# Editing a minibinder for a Campylobacter beta-lactamase

A lone tryptophan sits in a loop near the start of our target, a beta-lactamase from Campylobacter, within a site built mostly from helices. Facing it is a four-helix minibinder of 78 residues. All structures and outcomes here are computed; none is measured.

Target sequence: MKKVILILFCILFSWGKNLDTTKLENECALNNVESCTDLIYIYLDRNERDKMSAMANKACELGSPHSCLFLGNIYLQKDTLAQEKEEGLRLYNKACELKNAFACYTLALIYETGDAGVLQDKNRAKNYCKKACELDLEEACSMLKNF

Starting binder: NELPISKLKQAYQFLTKAQSKREKIAIVGSFLGFFGHNEKVRKALRKLFKFVSDSDDDDDDEIEELFAELFEEVAEEE

Folding the sequences together gives this model.
């Protein structure tokens, strides 16, 4: 009961709506990657999708693997177009190349099952799974045993 | 101080909209990458990652209880 009340309070509280973003925006304009990534959450909470996407793309181009992965998740939703799915996969690949173990693991899952508009490719799945395991993701190491 | 809670709130909202196990895994993995600099939030999301990886069930009550524990852990970091 207390736990449910805490969840409801956190869900109903619109934290980002009242936050002054001027400092973070100035820092992101100076290529501070962490400020750019913080703005992603704030703009998402405000439902400012265009600003959120712009910050995610900038942070990704500045070398943030988690920003690449986040933007890729948006493009890889089930209802997106094939061209959007291709862009999402490109972003996942970039995140994996930037040493994000979860991006590598997600690519392994996608190719293992043929999800997200790709054909199943167990050789690629195994290679991505190995990369994620080498980056210390326990779940990927366990999955690798099944290849 | 309030940013870690907002980030976990966003993860919850994305997770409840996900329609497949692989989408849930990708969402949690994305937010784990985002929270790499906050150890408490990262540990909380690691627990969530194991849960969604092991479960095929859409039992929202279990997900809500796990998130309640995660929110409490993050809120206590102050």

Edits are always made in the binder, on the best design so far.

## 1. p.Leu70Ile

Q: Leu70, in helix 4, has no steady target contact. Would p.Leu70Ile be predicted to beat the starting binder?

A: Probably not; they come out even. Isoleucine finds no steady partner either, and leucine stays.

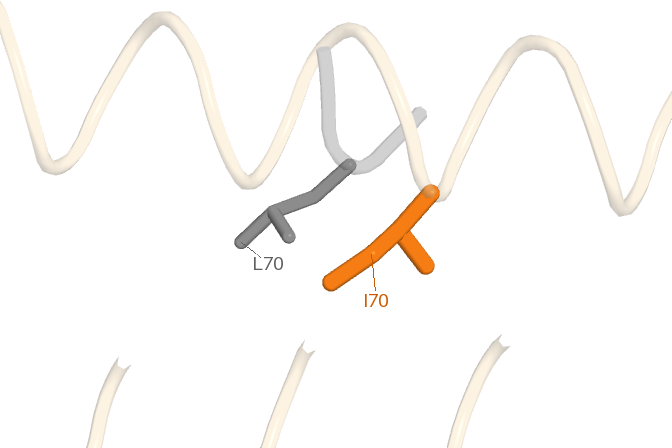
The p.Leu70Ile edit, old side chain gray and new orange, with no target residue (blue in close-ups) near enough to draw. Throughout, dashed lines are the polar contacts of just the one model drawn; a bond that most other predictions lack is treated as absent in the text.

## 2. p.Leu32Asp

Q: Leu32, in helix 2, rests on target Phe102. What would you expect from p.Leu32Asp?

A: Expect roughly unchanged binding. Despite its charge, aspartate still lies against that ring. The edit is dropped.

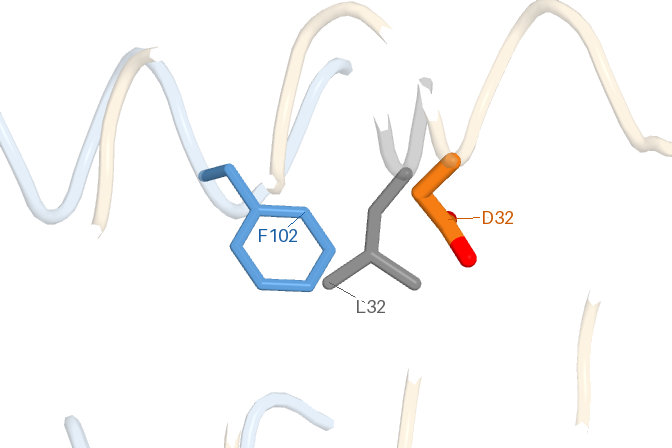
The p.Leu32Asp edit beside target Phe102.

## 3. p.Gln19Phe

Q: Gln19, in a loop, grazes target Lys78. Is p.Gln19Phe predicted to bind more or less avidly?

A: Far less avidly, so glutamine stays. The binder cannot be placed reliably, and the contacts do not explain why.

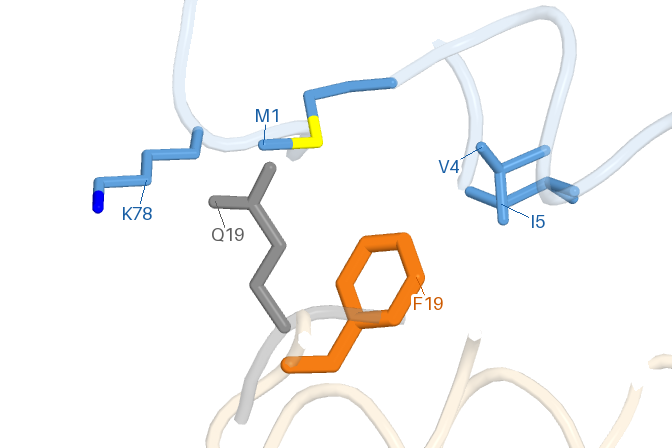
The p.Gln19Phe edit with target Met1, Val4, Ile5 and Lys78.

## 4. p.Arg22Ile

Q: Arg22, in helix 2, forms a salt bridge with target Asp115. Does p.Arg22Ile raise predicted affinity?

A: Yes, and it is carried forward. Isoleucine meets target Leu109 and Ile110 while still touching Asp115. Covering this hydrophobic patch may outweigh losing both the salt bridge and a hydrogen bond between binder Gln10 and target Asp45.

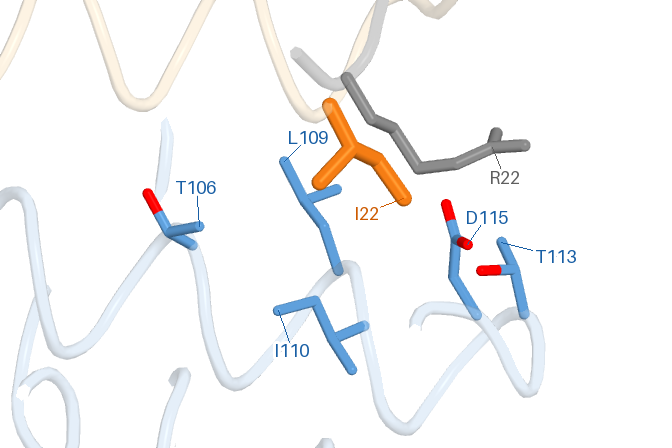
The p.Arg22Ile edit with target Leu109, Ile110 and Asp115.

## 5. p.Ile25Tyr

Q: Ile25, in helix 2, nestles against target Tyr105 and Leu109. Is p.Ile25Tyr worth synthesizing?

A: No, predicted binding is far worse, with no dependable placement. The larger ring may not fit this space, and isoleucine stays.

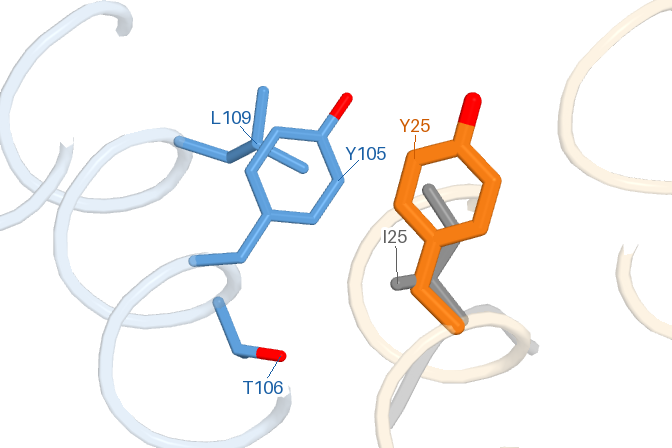
The p.Ile25Tyr edit with target Tyr105, Thr106 and Leu109.

## 6. p.Phe49Tyr

Q: Phe49, in helix 3, touches target Phe102, Tyr105, Leu137 and Glu139. Does p.Phe49Tyr impair modelled binding?

A: No, the prediction improves, and the edit is kept. Tyrosine has the same partners, so contacts alone do not explain the gain. Its hydroxyl may suit the polar edge of this patch.

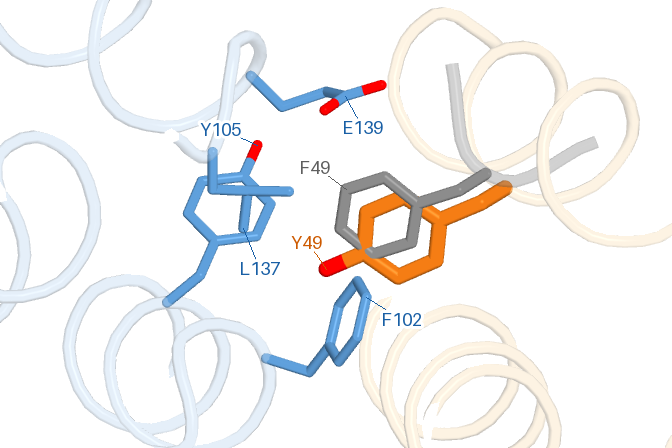
The p.Phe49Tyr edit with target Phe102, Tyr105, Leu137 and Glu139.

## 7. p.Tyr12Arg and p.Leu32Trp

Q: Tyr12, in helix 1, currently lacks a steady partner, while Leu32 touches target Phe102. Would p.Tyr12Arg with p.Leu32Trp beat the best design so far?

A: Probably not; the prediction falls far short, leaving the binder's position uncertain. Tryptophan may be too bulky, but neither edit is tested alone. Both are dropped.

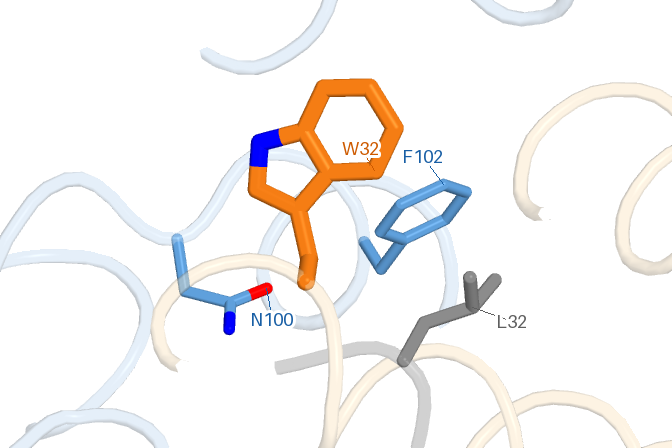
The p.Leu32Trp edit with target Asn100 and Phe102.

## 8. p.Ser30Lys and p.Glu64Lys

Q: Ser30, in helix 2, touches target Leu69 and Phe70 and hydrogen-bonds to target Asn73. Binder Glu64, in helix 4, makes no lasting contact. What would you expect from p.Ser30Lys plus p.Glu64Lys?

A: Expect much weaker binding. No convincing complex emerges, and neither edit is kept. Crowding at the serine's position is plausible, though this pair cannot establish it.

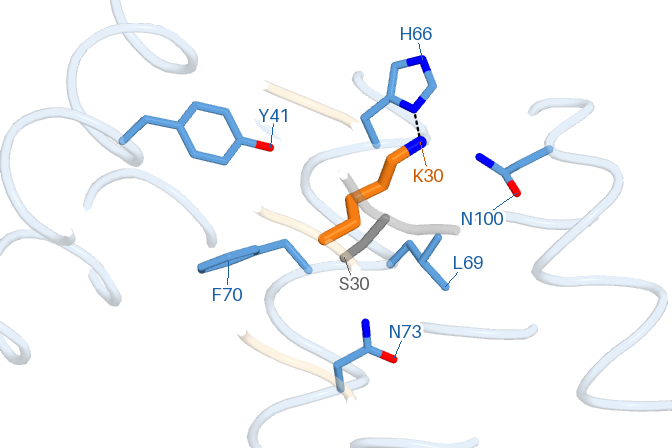
The p.Ser30Lys edit with target His66, Leu69, Phe70 and Asn73.

## 9. p.Ser6Ile

Q: Ser6, in helix 1, just brushes target Asp45. Is p.Ser6Ile predicted to bind more or less avidly?

A: More avidly, and it is carried forward. Isoleucine reaches the target's lone tryptophan, Trp15, along with its Tyr41 and Asp45, probably burying ring surfaces that serine cannot cover. Nearby, binder Glu2 gains contact with target Trp15, and binder Leu3 with target Asp38 and Ile42, although helix 2 loses some contacts.

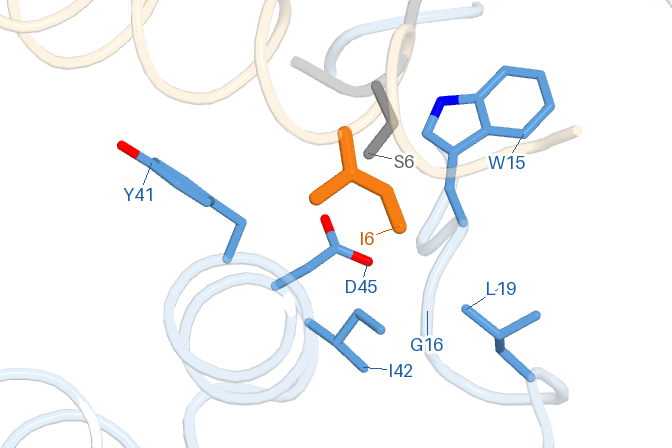
The p.Ser6Ile edit with target Trp15, Tyr41 and Asp45, the old binder laid onto the new pose.

## 10. p.Ile22Arg

Q: Ile22 lies against target Leu109, Ile110 and Asp115. Does the reversal p.Ile22Arg raise predicted affinity?

A: No, it is about unchanged, so isoleucine stays. Arginine restores the salt bridge to target Asp115 and touches target Thr106 and Ile110. Isoleucine's earlier advantage apparently depends on the rest of the binder.

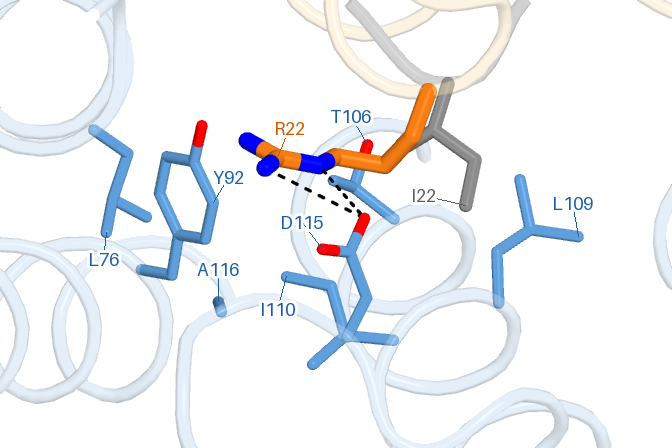
The p.Ile22Arg edit with target Thr106, Leu109, Ile110 and Asp115.

## 11. p.Phe34Ala and p.His37Lys

Q: Phe34, in helix 2, contacts target Thr37, Tyr41 and His66, while His37, in a binder loop, has no steady partner. Is p.Phe34Ala with p.His37Lys worth synthesizing?

A: Likely yes: predicted binding improves, and both are kept. Alanine retains only target Tyr41, lysine skims target Glu34, and binder Ser30 regains target Phe70. Relieved crowding or charge attraction could contribute, but the two edits cannot be separated.

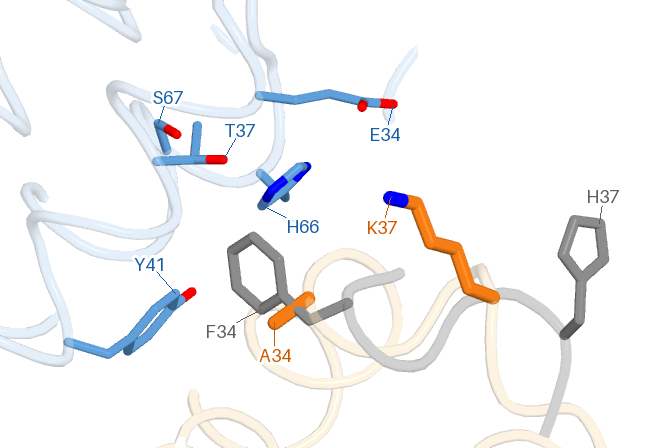
The p.Phe34Ala and p.His37Lys edits with target Glu34, Thr37, Tyr41 and His66.

## 12. p.Ile25Lys and p.Ala26Leu

Q: In helix 2, Ile25 touches target Tyr105 and Leu109, and binder Ala26 makes a backbone hydrogen bond with target Asn73. Do p.Ile25Lys and p.Ala26Leu impair modelled binding?

A: Yes, severely, and both are discarded. Leucine keeps the hydrogen bond and adds target Tyr92 and Thr106, but lysine hardly reaches target Leu109. Binder Arg46 also loses its salt bridge to target Glu139. Lost hydrophobic packing is a plausible cause, though leucine's bulk may contribute.

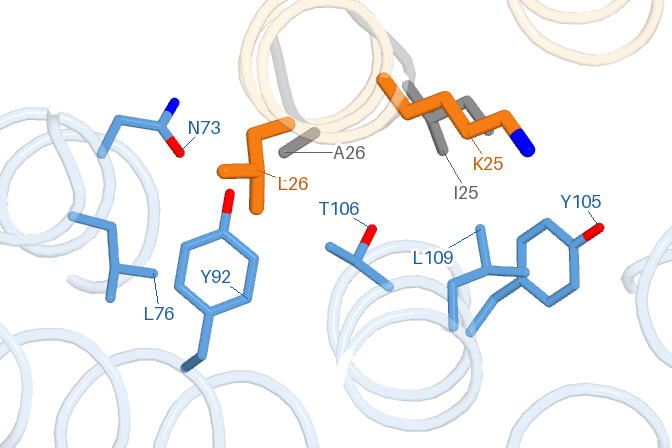
The p.Ile25Lys and p.Ala26Leu edits with target Asn73, Tyr92, Tyr105 and Leu109.

## 13. p.Leu3Ile

Q: Leu3, in helix 1, leans on target Asp38 and Ile42. Would p.Leu3Ile beat the best design so far?

A: Probably not; the predictions are even. The similarly hydrophobic isoleucine keeps both partners, and leucine stays.

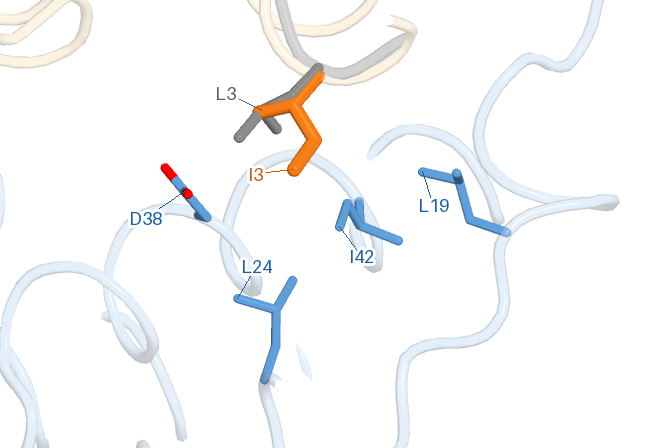
The p.Leu3Ile edit with target Leu19, Asp38 and Ile42.

## 14. p.Lys7Glu and p.Glu23His

Q: Lys7, in helix 1, forms a salt bridge with target Asp38 and touches target Tyr41. Binder Glu23, in helix 2, grazes target Gln77 and Lys78. What would you expect from p.Lys7Glu plus p.Glu23His?

A: Expect weaker binding; neither is kept. Glutamate still touches target Tyr41 but puts negative charge beside target Asp38. That repulsion may outweigh histidine's new hydrogen bond to the backbone of target Leu76, though neither edit is isolated.

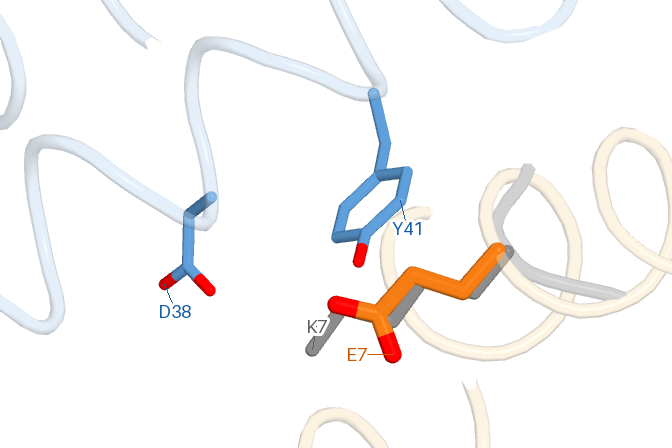
The p.Lys7Glu edit with target Asp38 and Tyr41.

## 15. p.Leu3Asn and p.Gln13Tyr

Q: In helix 1, Leu3 contacts target Asp38 and Ile42, and binder Gln13 contacts target Ile11. With p.Leu3Asn and p.Gln13Tyr, is the design predicted to bind more or less avidly?

A: Less avidly, so both are dropped. Asparagine only brushes target Leu19, tyrosine finds no steady partner, and binder Glu2 loses target Trp15. Either edit could be loosening this helix's packing.

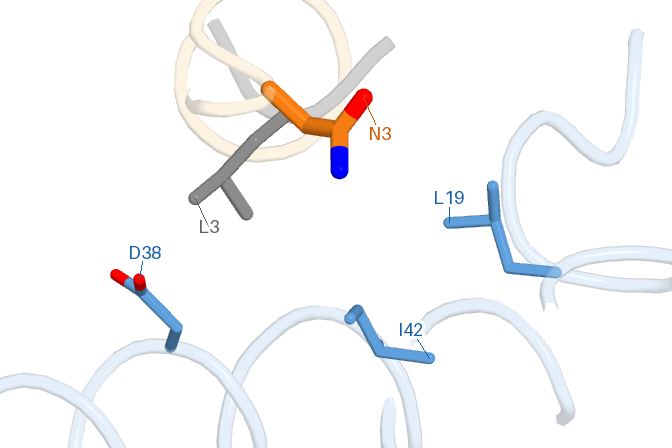
The p.Leu3Asn edit with target Leu19, Asp38 and Ile42.

## 16. p.Ser30Lys

Q: Ser30 sits against target Leu69 and Phe70, hydrogen-bonded to target Asn73. Does p.Ser30Lys alone raise predicted affinity?

A: No, it falls sharply, and serine stays. Lysine keeps those contacts and adds a backbone hydrogen bond with target His66. However, binder Ala26 loses its bond to target Asn73, and binder Phe14 leaves target Ile74. The long side chain may wedge the surfaces apart, which would also fit design 8.

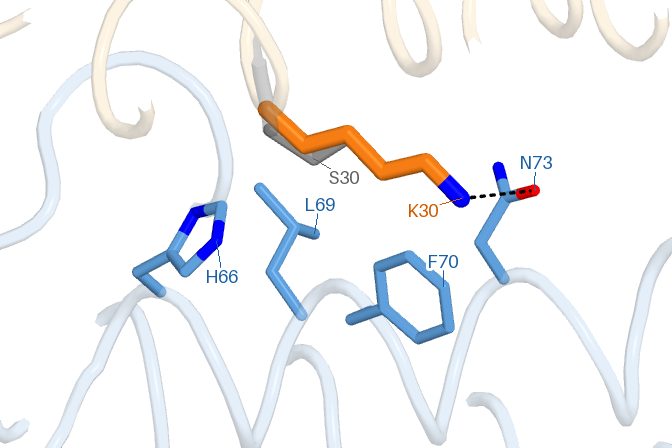
The p.Ser30Lys edit among target His66, Leu69, Phe70 and Asn73.

## 17. p.Glu72Lys

Q: Glu72, in helix 4, rests on target Leu6. Is p.Glu72Lys worth synthesizing?

A: Probably not; predicted binding looks unchanged. Lysine only skims that leucine, suggesting the contact matters little. Glutamate stays.

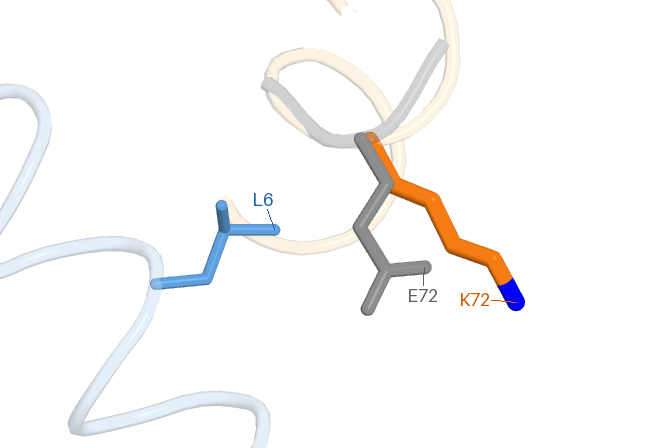
The p.Glu72Lys edit beside target Leu6.

## What this target wants

The overall best is design 11, predicted to bind far better than the start. It carries p.Ser6Ile, p.Arg22Ile, p.Phe34Ala, p.His37Lys and p.Phe49Tyr.

Final binder: NELPIIKLKQAYQFLTKAQSKIEKIAIVGSFLGAFGKNEKVRKALRKLYKFVSDSDDDDDDEIEELFAELFEEVAEEE

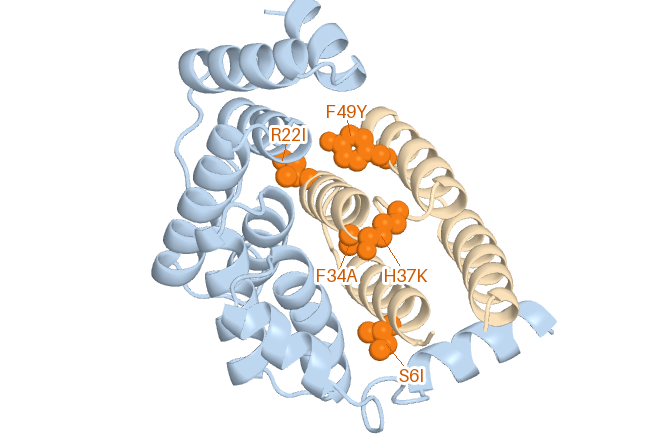
The final complex, target pale blue and binder pale orange, with side chains that differ from the start as orange spheres.

On binder helix 1, the predictions favor isoleucine at position 6, against target Trp15 and Tyr41, and leucine or isoleucine at position 3. A positive charge at position 7 appears to suit target Asp38.

On helix 2, they favor isoleucine at position 25, against target Tyr105 and Leu109, and a small hydrogen-bonding serine at position 30, facing target Asn73. Binder position 22 can work through either hydrophobic packing or a salt bridge, and binder Ala34 and Lys37 are favored as a pair. On helix 3, tyrosine is preferred at position 49, beside target Phe102 and Tyr105.

The predictions argue against lysine at binder position 30, tyrosine at 25 and phenylalanine at 19. With less certainty, since the evidence comes from paired edits, they also discourage an acid at 7 and polar or charged replacements at 3 and 25.